# Side-chain swaps in a minibinder against shikimate kinase

The target is a bacterial shikimate kinase.

Target sequence: MSKIILVGMMGSGKSTVGKLLAEYLDLPFEDTDVMLQRRLGRSIPQIFQMYGEDAFRQHENSVLQCIDDSDGILATGGGIVVRDDNWDEFKRIGMTVWLDVNDTVLKDRLDKSLKRRPLLEYEDWEIRLDNLLNARRPLYAKADFRVEVTEDGFDNVVRQIVEKLAP

Starting binder: EDEREARREEFFQDLQFVKDFMEAVLRQGQFDKVEVGVEIFLKIVEKYEGLLDGIDDDTQELLREALRLIREIDRKLRRRERRRRR

Modelled complex:
């Protein structure tokens, strides 16, 4: 088996599902954003401030080039799907699984993370999130498999992935 | 405890960075960069999700300001796009 590469919108559960999947399959787990920060010795905001978006995307691709096809789970940043040459790397190292979260589930997760704060304006948040999601859905759809993230939880997502991997 | 407090300081500093980024986007009229700012903001929230239960008033204010800036920039971007269609 090669790498299992998780793609999807930020907040779709890629890291959580990836860690659960890695534990279930007894495989190593890695995250491209963690690898990028470790490689550059900087936080993600610092990398954008110092180098800009284009360089950030180039470093993302460079991280993928260093990953081999040995067994493992790879969680990826939500914007990694934008560059075509990253899809060439995905094909080399493994198979891609799109964690497809609908707007309601994602918004509810992020609202809970931001702590029921009455001063936050949820309507504007929803509009921004919808715009980002709509722009990237055709790119995520290029993945080898699609798994829907529902209110049934991350254990159900892991089970669906394992079923799709069954020989 | 000391490790958790250090991570709270990192969270505050990361939020300050995204707020400053969004302020620059607004000031310079580079509204198409709002998507980059949203991506950075969401990555920060995801990274520090376990700390959100106990954030102080100053950190809550930074979160509120970042969201306000995103709203304002998005409105200006949409207004610019509508004018281009005419």
């Amino acid at each position: 088996m090669s790498k299992i590469i998780l793609v999807g919108m930020m907040g779709s559960g890629k890291s959580t599902v990836g860690k659960l999947l890695a534990e279930y399959l007894d495989l190593p787990f890695e995250d491209t954003d963690v690898m990028l920060q470790r490689r550059l010795g900087r936080s993600i905001p610092q990398i954008f401030q110092m180098y800009g978006e284009d360089a950030f995307r180039q470093h993302e691709n460079s991280v993928l080039q260093c990953i081999d096809d040995s067994d493992g789970i790879l969680a990826t940043g939500g914007g990694i799907v934008v560059r075509d040459d990253n899809w060439d790397e995905f094909k080399r190292i493994g198979m891609t699984v799109w964690l497809d979260v609908n707007d309601t589930v994602l918004k509810d997760r992020l609202d809970k993370s931001l702590k029921r704060r009455p001063l936050l304006e949820y309507e504007d948040w929803e509009i921004r999130l919808d715009n980002l999601l709509n722009a990237r859905r055709p790119l995520y759809a290029k993945a080898d498999f699609r798994v829907e993230v529902t209110e049934d939880g991350f254990d159900n997502v892991v089970r669906q992935i394992v079923e799709k991997l069954a020989p | 405890e000391d490790e958790r407090e250090a991570r709270r300081e990192e969270f505050f500093q990361d939020l300050q960075f995204v707020k400053d980024f969004m302020e620059a986007v607004l000031r310079q009229g580079q509204f198409d960069k709002v998507e980059v700012g949203v991506e950075i903001f969401l990555k920060i929230v995801e990274k520090y999700e376990g700390l959100l239960d106990g954030i102080d008033d100053d950190t809550q204010e930074l979160l509120r300001e970042a969201l306000r800036l995103i709203r304002e920039i998005d409105r200006k971007l949409r207004r610019r796009e509508r004018r281009r269609r005419r």

All structures and outcomes here are computed predictions, not measurements, and real binding may differ.

## V36G

V36G leaves predicted affinity about the same. Glycine removes a side chain from the binder's helix 2, but the binder cannot be placed reliably on the target either way, so there are no contacts to compare. The starting design remains the parent, the best design so far and the basis of the next mutant.

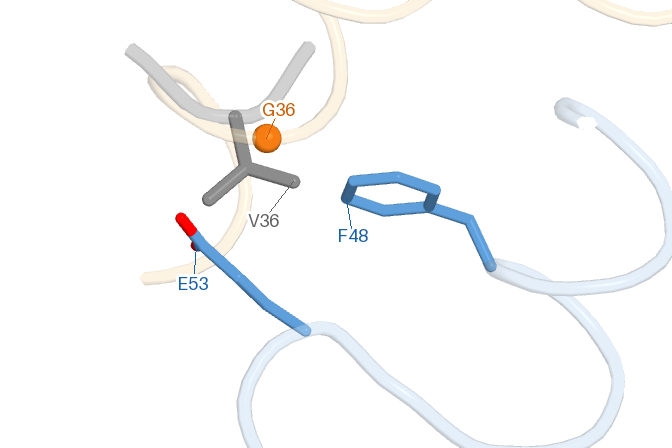
V36G is shown near target F48 and E53, with the old side chain gray, the new one orange and target residues blue. Only one of the repeated predictions is pictured each time, with dashes for its possible hydrogen bonds; a bond that most other predictions lack is treated as absent in the text.

## V38T+L63M+R78E

Computed binding holds steady with V38T+L63M+R78E. Adding a hydroxyl to helix 2, along with a flexible methionine and a charge reversal in helix 3, still gives no dependable binding position.

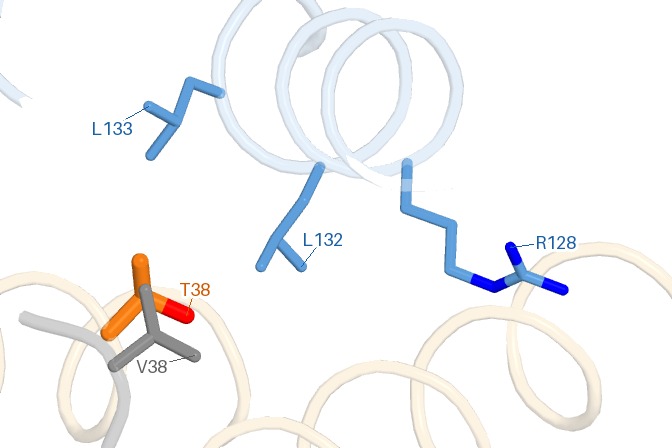
V38T is shown with target R128, L132 and L133.

## E39Q+I44M+E46M

E39Q+I44M+E46M is a predicted loss. Helix 2 gives up two negative charges and a branched side chain, but with both designs uncertainly placed, contacts cannot explain the result.

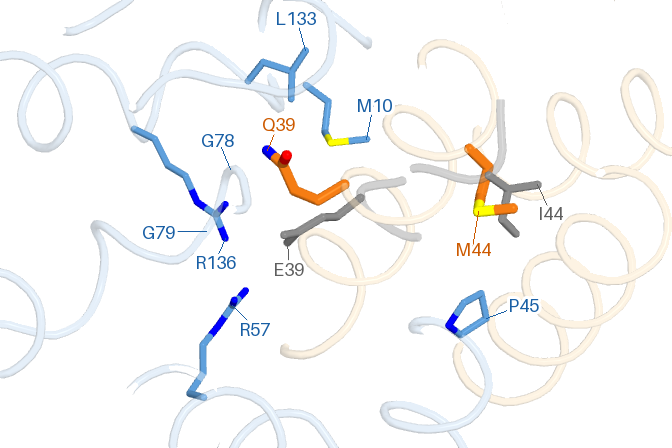
E39Q and I44M appear with target residues including P45, R57 and R136.

## D14N+V34T+I40V

Predicted affinity decreases with D14N+V34T+I40V. Helix 1 loses a charge, while helix 2 becomes less hydrophobic. The docking remains unresolved, as does the cause, and the parent stays.

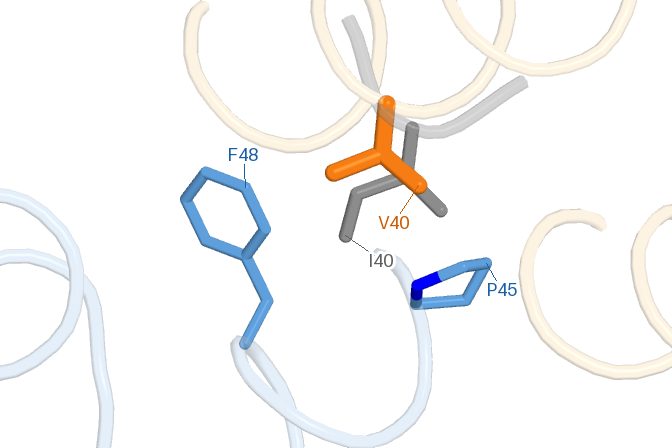
I40V is drawn beside target P45 and F48.

## D20E+Q60E+D74N

D20E+Q60E+D74N brings a large predicted gain and becomes the parent. The binder now takes a well-defined position. On helix 1, E20 rests against target Q49. On helix 3, E60 forms a salt bridge with target R117, and N74 hydrogen-bonds to target D124 and R128.

Each swap has a plausible benefit: E20 reaches farther, E60 complements a positive charge, and N74 replaces an acid that could repel target D124. Because they arrive together, none can take the credit alone.

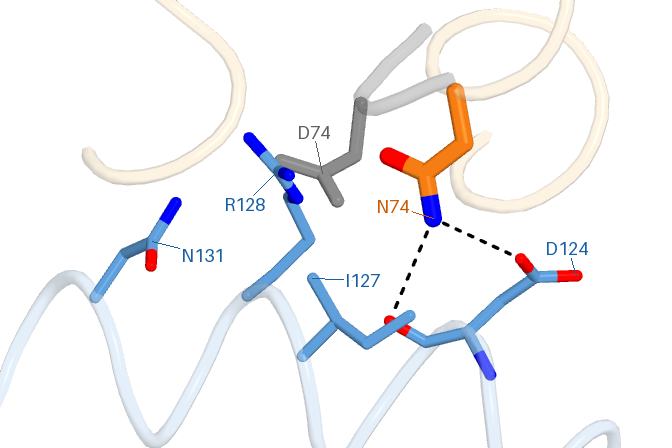
D74N is shown among target D124, I127, R128 and N131.

## E39Y+F41L+E60K

Computed binding goes down sharply with E39Y+F41L+E60K, and the binder's placement becomes uncertain again. In the parent, helix 2 pairs E39 with target R57 and R136 and sets F41 against target W125. The mutant removes that acid and that ring, and puts a positive charge at the position that paired with target R117. Any of these could contribute.

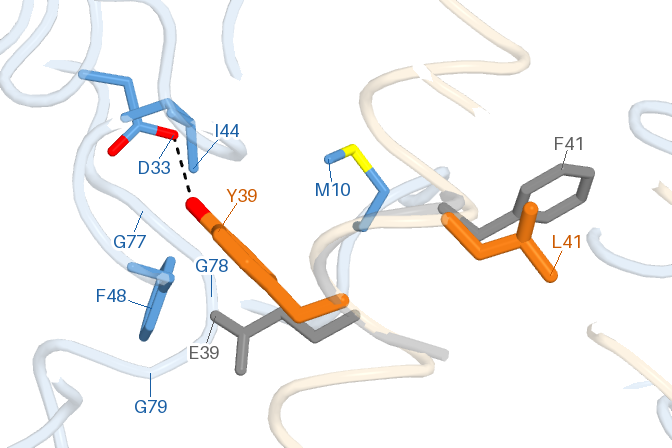
E39Y and F41L appear with target residues including M10, D33, I44 and F48.

## K43W

Predicted affinity increases with K43W, which is carried forward into the parent. On helix 2, K43 forms a salt bridge with target D33 and touches target I44. Tryptophan hydrogen-bonds to the same aspartate while lying against the target's M10, Q37, I44 and P45. Its broad ring and NH donor probably suit this partly hydrophobic, partly polar patch well enough to outweigh the lost charge pair.

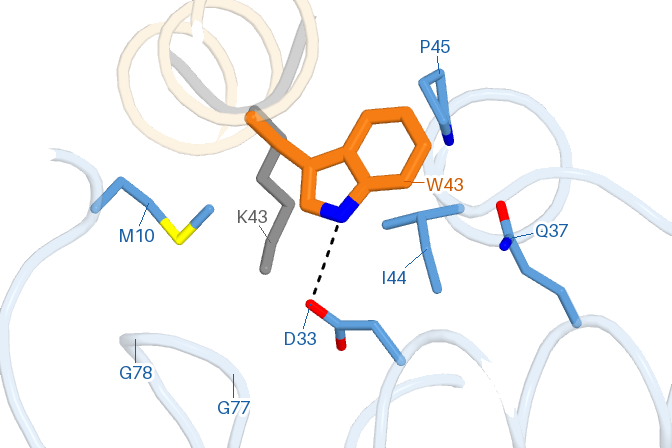
K43W is shown with target residues including M10, D33, Q37, I44 and P45.

## F21Y+E46F+L77Y

F21Y+E46F+L77Y is level with the parent by the score and is not kept. On helix 1, Y21 retains target Q49 but loses target F48. On helix 2, F46 trades a hydrogen bond to the target's G11 backbone for packing against its M10, G11, L106, R109 and L110. Y77, on helix 3, finds no stable partner. Gains and losses may cancel here.

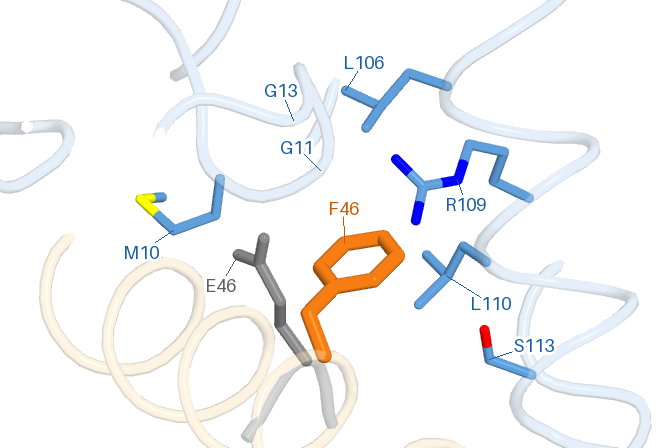
E46F appears with target residues including M10, G11, L106, R109 and L110.

## F21L+I44L+R71I

F21L+I44L+R71I produces a large predicted loss. L21 lacks the phenylalanine's contacts with target F48 and Q49, and L44 only grazes target P45, where isoleucine sits firmly. On helix 3, I71 picks up target Y122 and W125, and the binder shifts. Leucine may be the wrong shape for the first patch despite being hydrophobic, though the swaps are not separated.

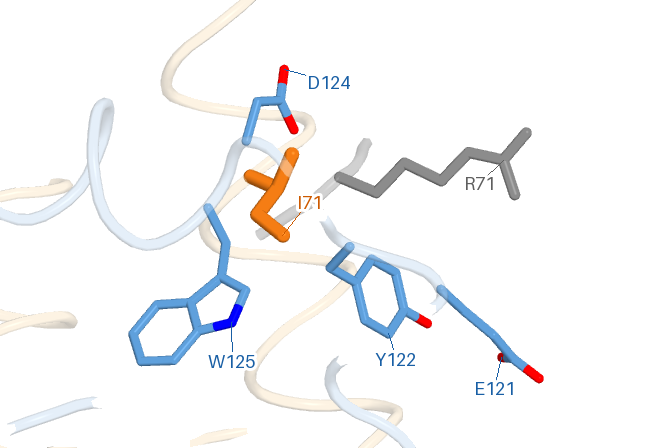
R71I is drawn with target E121, Y122, D124 and W125.

## L67M

L67M makes little difference to predicted affinity, so the parent stands. Both side chains reach from helix 3 to target L119 and W125, and M67 adds a backbone hydrogen bond to the latter. This surface seems to accept either hydrophobic residue.

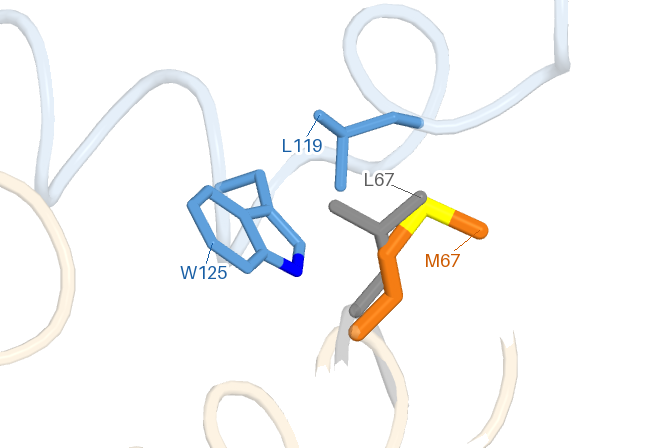
L67M is shown beside target L119 and W125.

## L63D

L63D is expected to hurt greatly. On helix 3, L63 lies against target R117, whereas aspartate touches target P118 instead. The binder also loses the bridge from E60 to target R117 and the contact from L67 to target W125. An acid near arginine can look attractive, but arginine also has a hydrocarbon stem, which leucine may help hold in place.

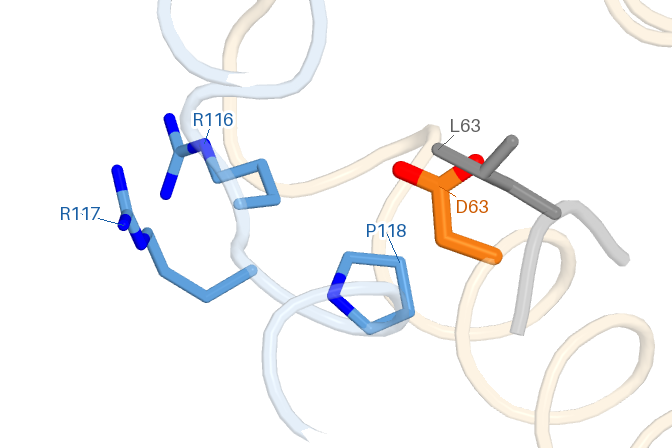
L63D appears with target R116, R117 and P118.

## D14N

D14N, now on its own, is inferior by the score. Both versions of this helix 1 residue hydrogen-bond to target S43 and touch target P45, so local contacts do not explain the drop. Elsewhere some packing is gained, but binder K33 loses its salt bridge with target E53, which may matter more.

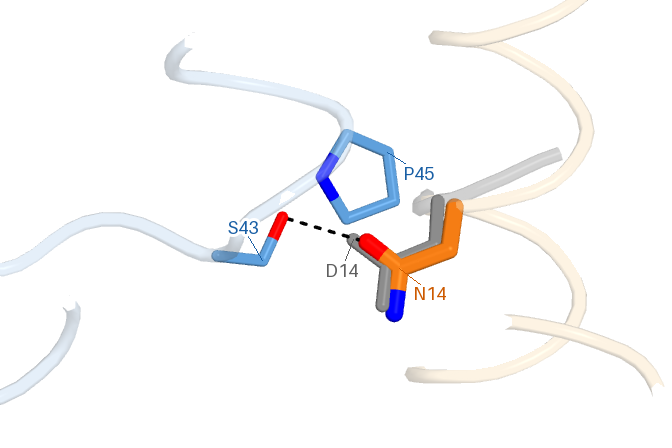
D14N is drawn next to target S43 and P45.

## V36R

Predicted affinity decreases steeply with V36R. Like valine, arginine reaches from helix 2 to target F48 and E53, and it adds a salt bridge to that glutamate. However, its charge comes close to target R57 and R136. Binder K33 also loses its bridge to target E53, and binder E39 its hydrogen bond to target G79. Repulsion and disturbed neighbours probably outweigh the new pair.

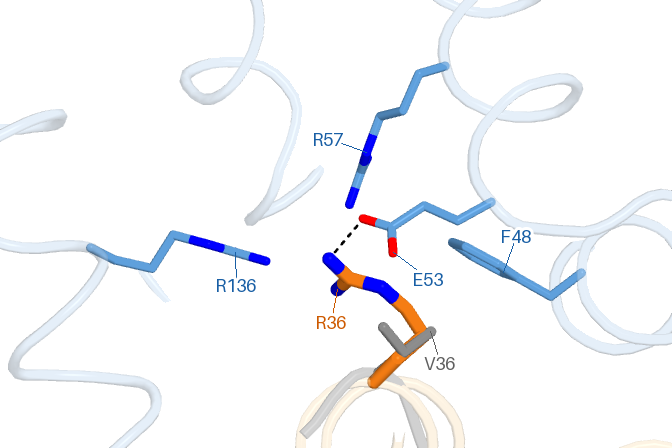
V36R is shown among target F48, E53, R57 and R136.

## D53P+I55L+N74D

D53P+I55L+N74D is far inferior by the score. In the binder's loop, proline removes the salt bridge to target K115, while position 55 makes only glancing contact before and after. D74 pairs with target R128 but gives up asparagine's hydrogen bond to target D124. The binder shifts, and helix 1 loses contacts. A constrained loop or repulsion from target D124 could be responsible.

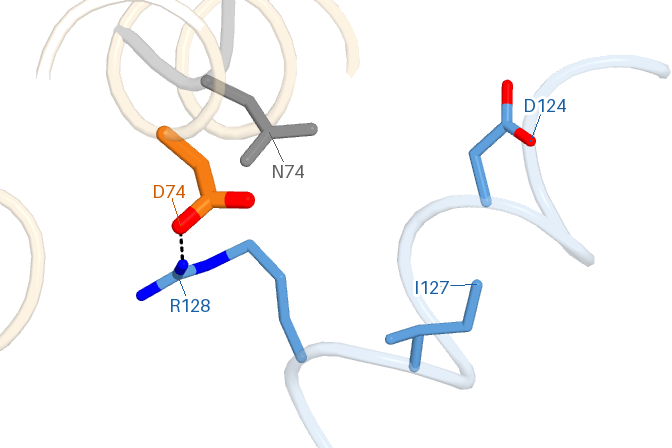
N74D appears with target D124, I127 and R128.

## E35R

Computed binding goes far down with E35R. On helix 2, glutamate bridges to target R128, hydrogen-bonds to target N131 and rests on target L132. Arginine merely brushes that leucine, and binder D14 and E20 lose contacts too. The reversed charge probably fits poorly beside target R128.

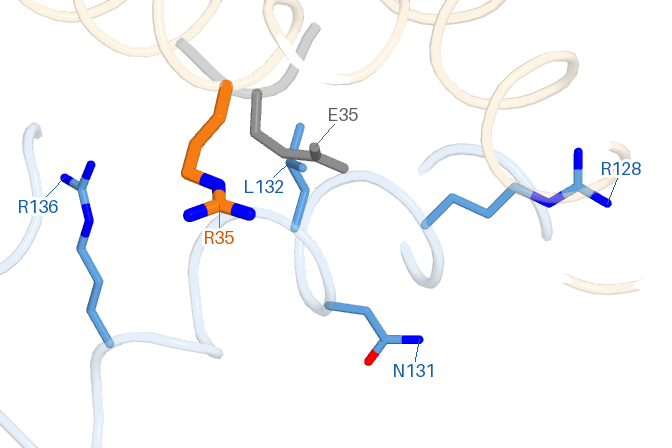
E35R is drawn with target R128, N131, L132 and R136.

## D53W

D53W is expected neither to help nor to hurt, and is not adopted. This loop residue exchanges its salt bridge with target K115 for packing against target R116. The bridge therefore appears replaceable, suggesting that its loss alone does not explain the previous loop mutant.

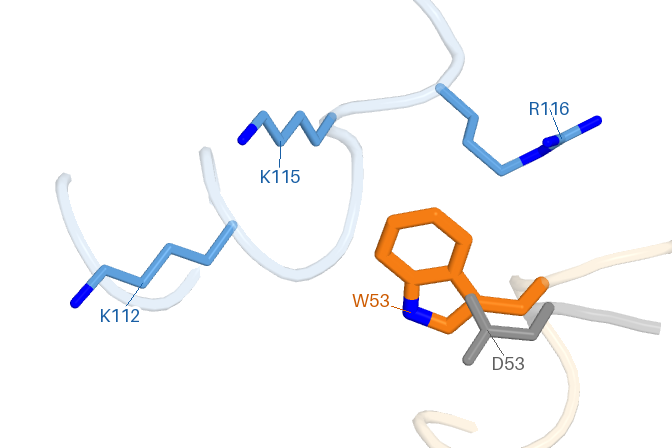
D53W is shown with target K112, K115 and R116.

## The resulting design

The best design carries D20E+K43W+Q60E+D74N, with a confidently modelled interface and a large predicted gain over the start.

Final binder: EDEREARREEFFQDLQFVKEFMEAVLRQGQFDKVEVGVEIFLWIVEKYEGLLDGIDDDTEELLREALRLIREINRKLRRRERRRRR

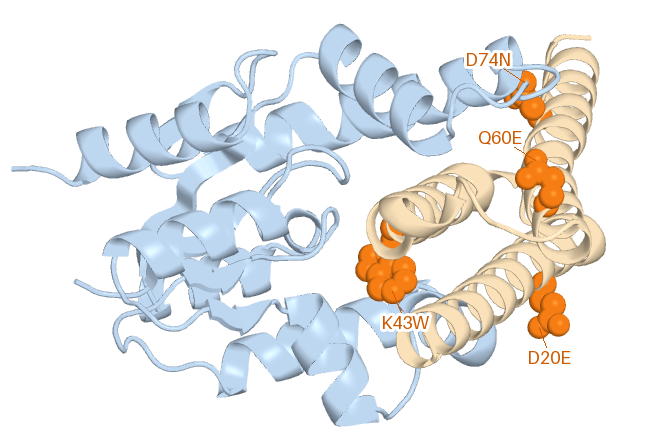
The final complex shows the target in pale blue and the binder in pale orange, with changed side chains as orange spheres.

## What this target wants from a binder

Helix 2 carries much of the interface. There the predictions favor acids at binder positions 35 and 39, facing target R128 and the target's R57 and R136 respectively, though only position 35 is tested alone. They also favor a small hydrophobic residue at 36 and tryptophan at 43, which combines broad packing with a hydrogen bond.

On helix 1, the favored design keeps D14 by target S43, with E20 and F21 at the target's F48 and Q49 patch. On helix 3, it sets acidic E60 and hydrophobic L63 against target R117, and neutral, polar N74 by target D124. The evidence for binder positions 20, 21, 60 and 74 comes only from combined swaps. Position 67 tolerates methionine, and loop position 53 tolerates tryptophan.

The predictions argue against arginine at 35 or 36, aspartate at 63 and asparagine at 14. Near this target's many arginines, they favor a charge only when it suits the whole neighbourhood and preserves the packing already there.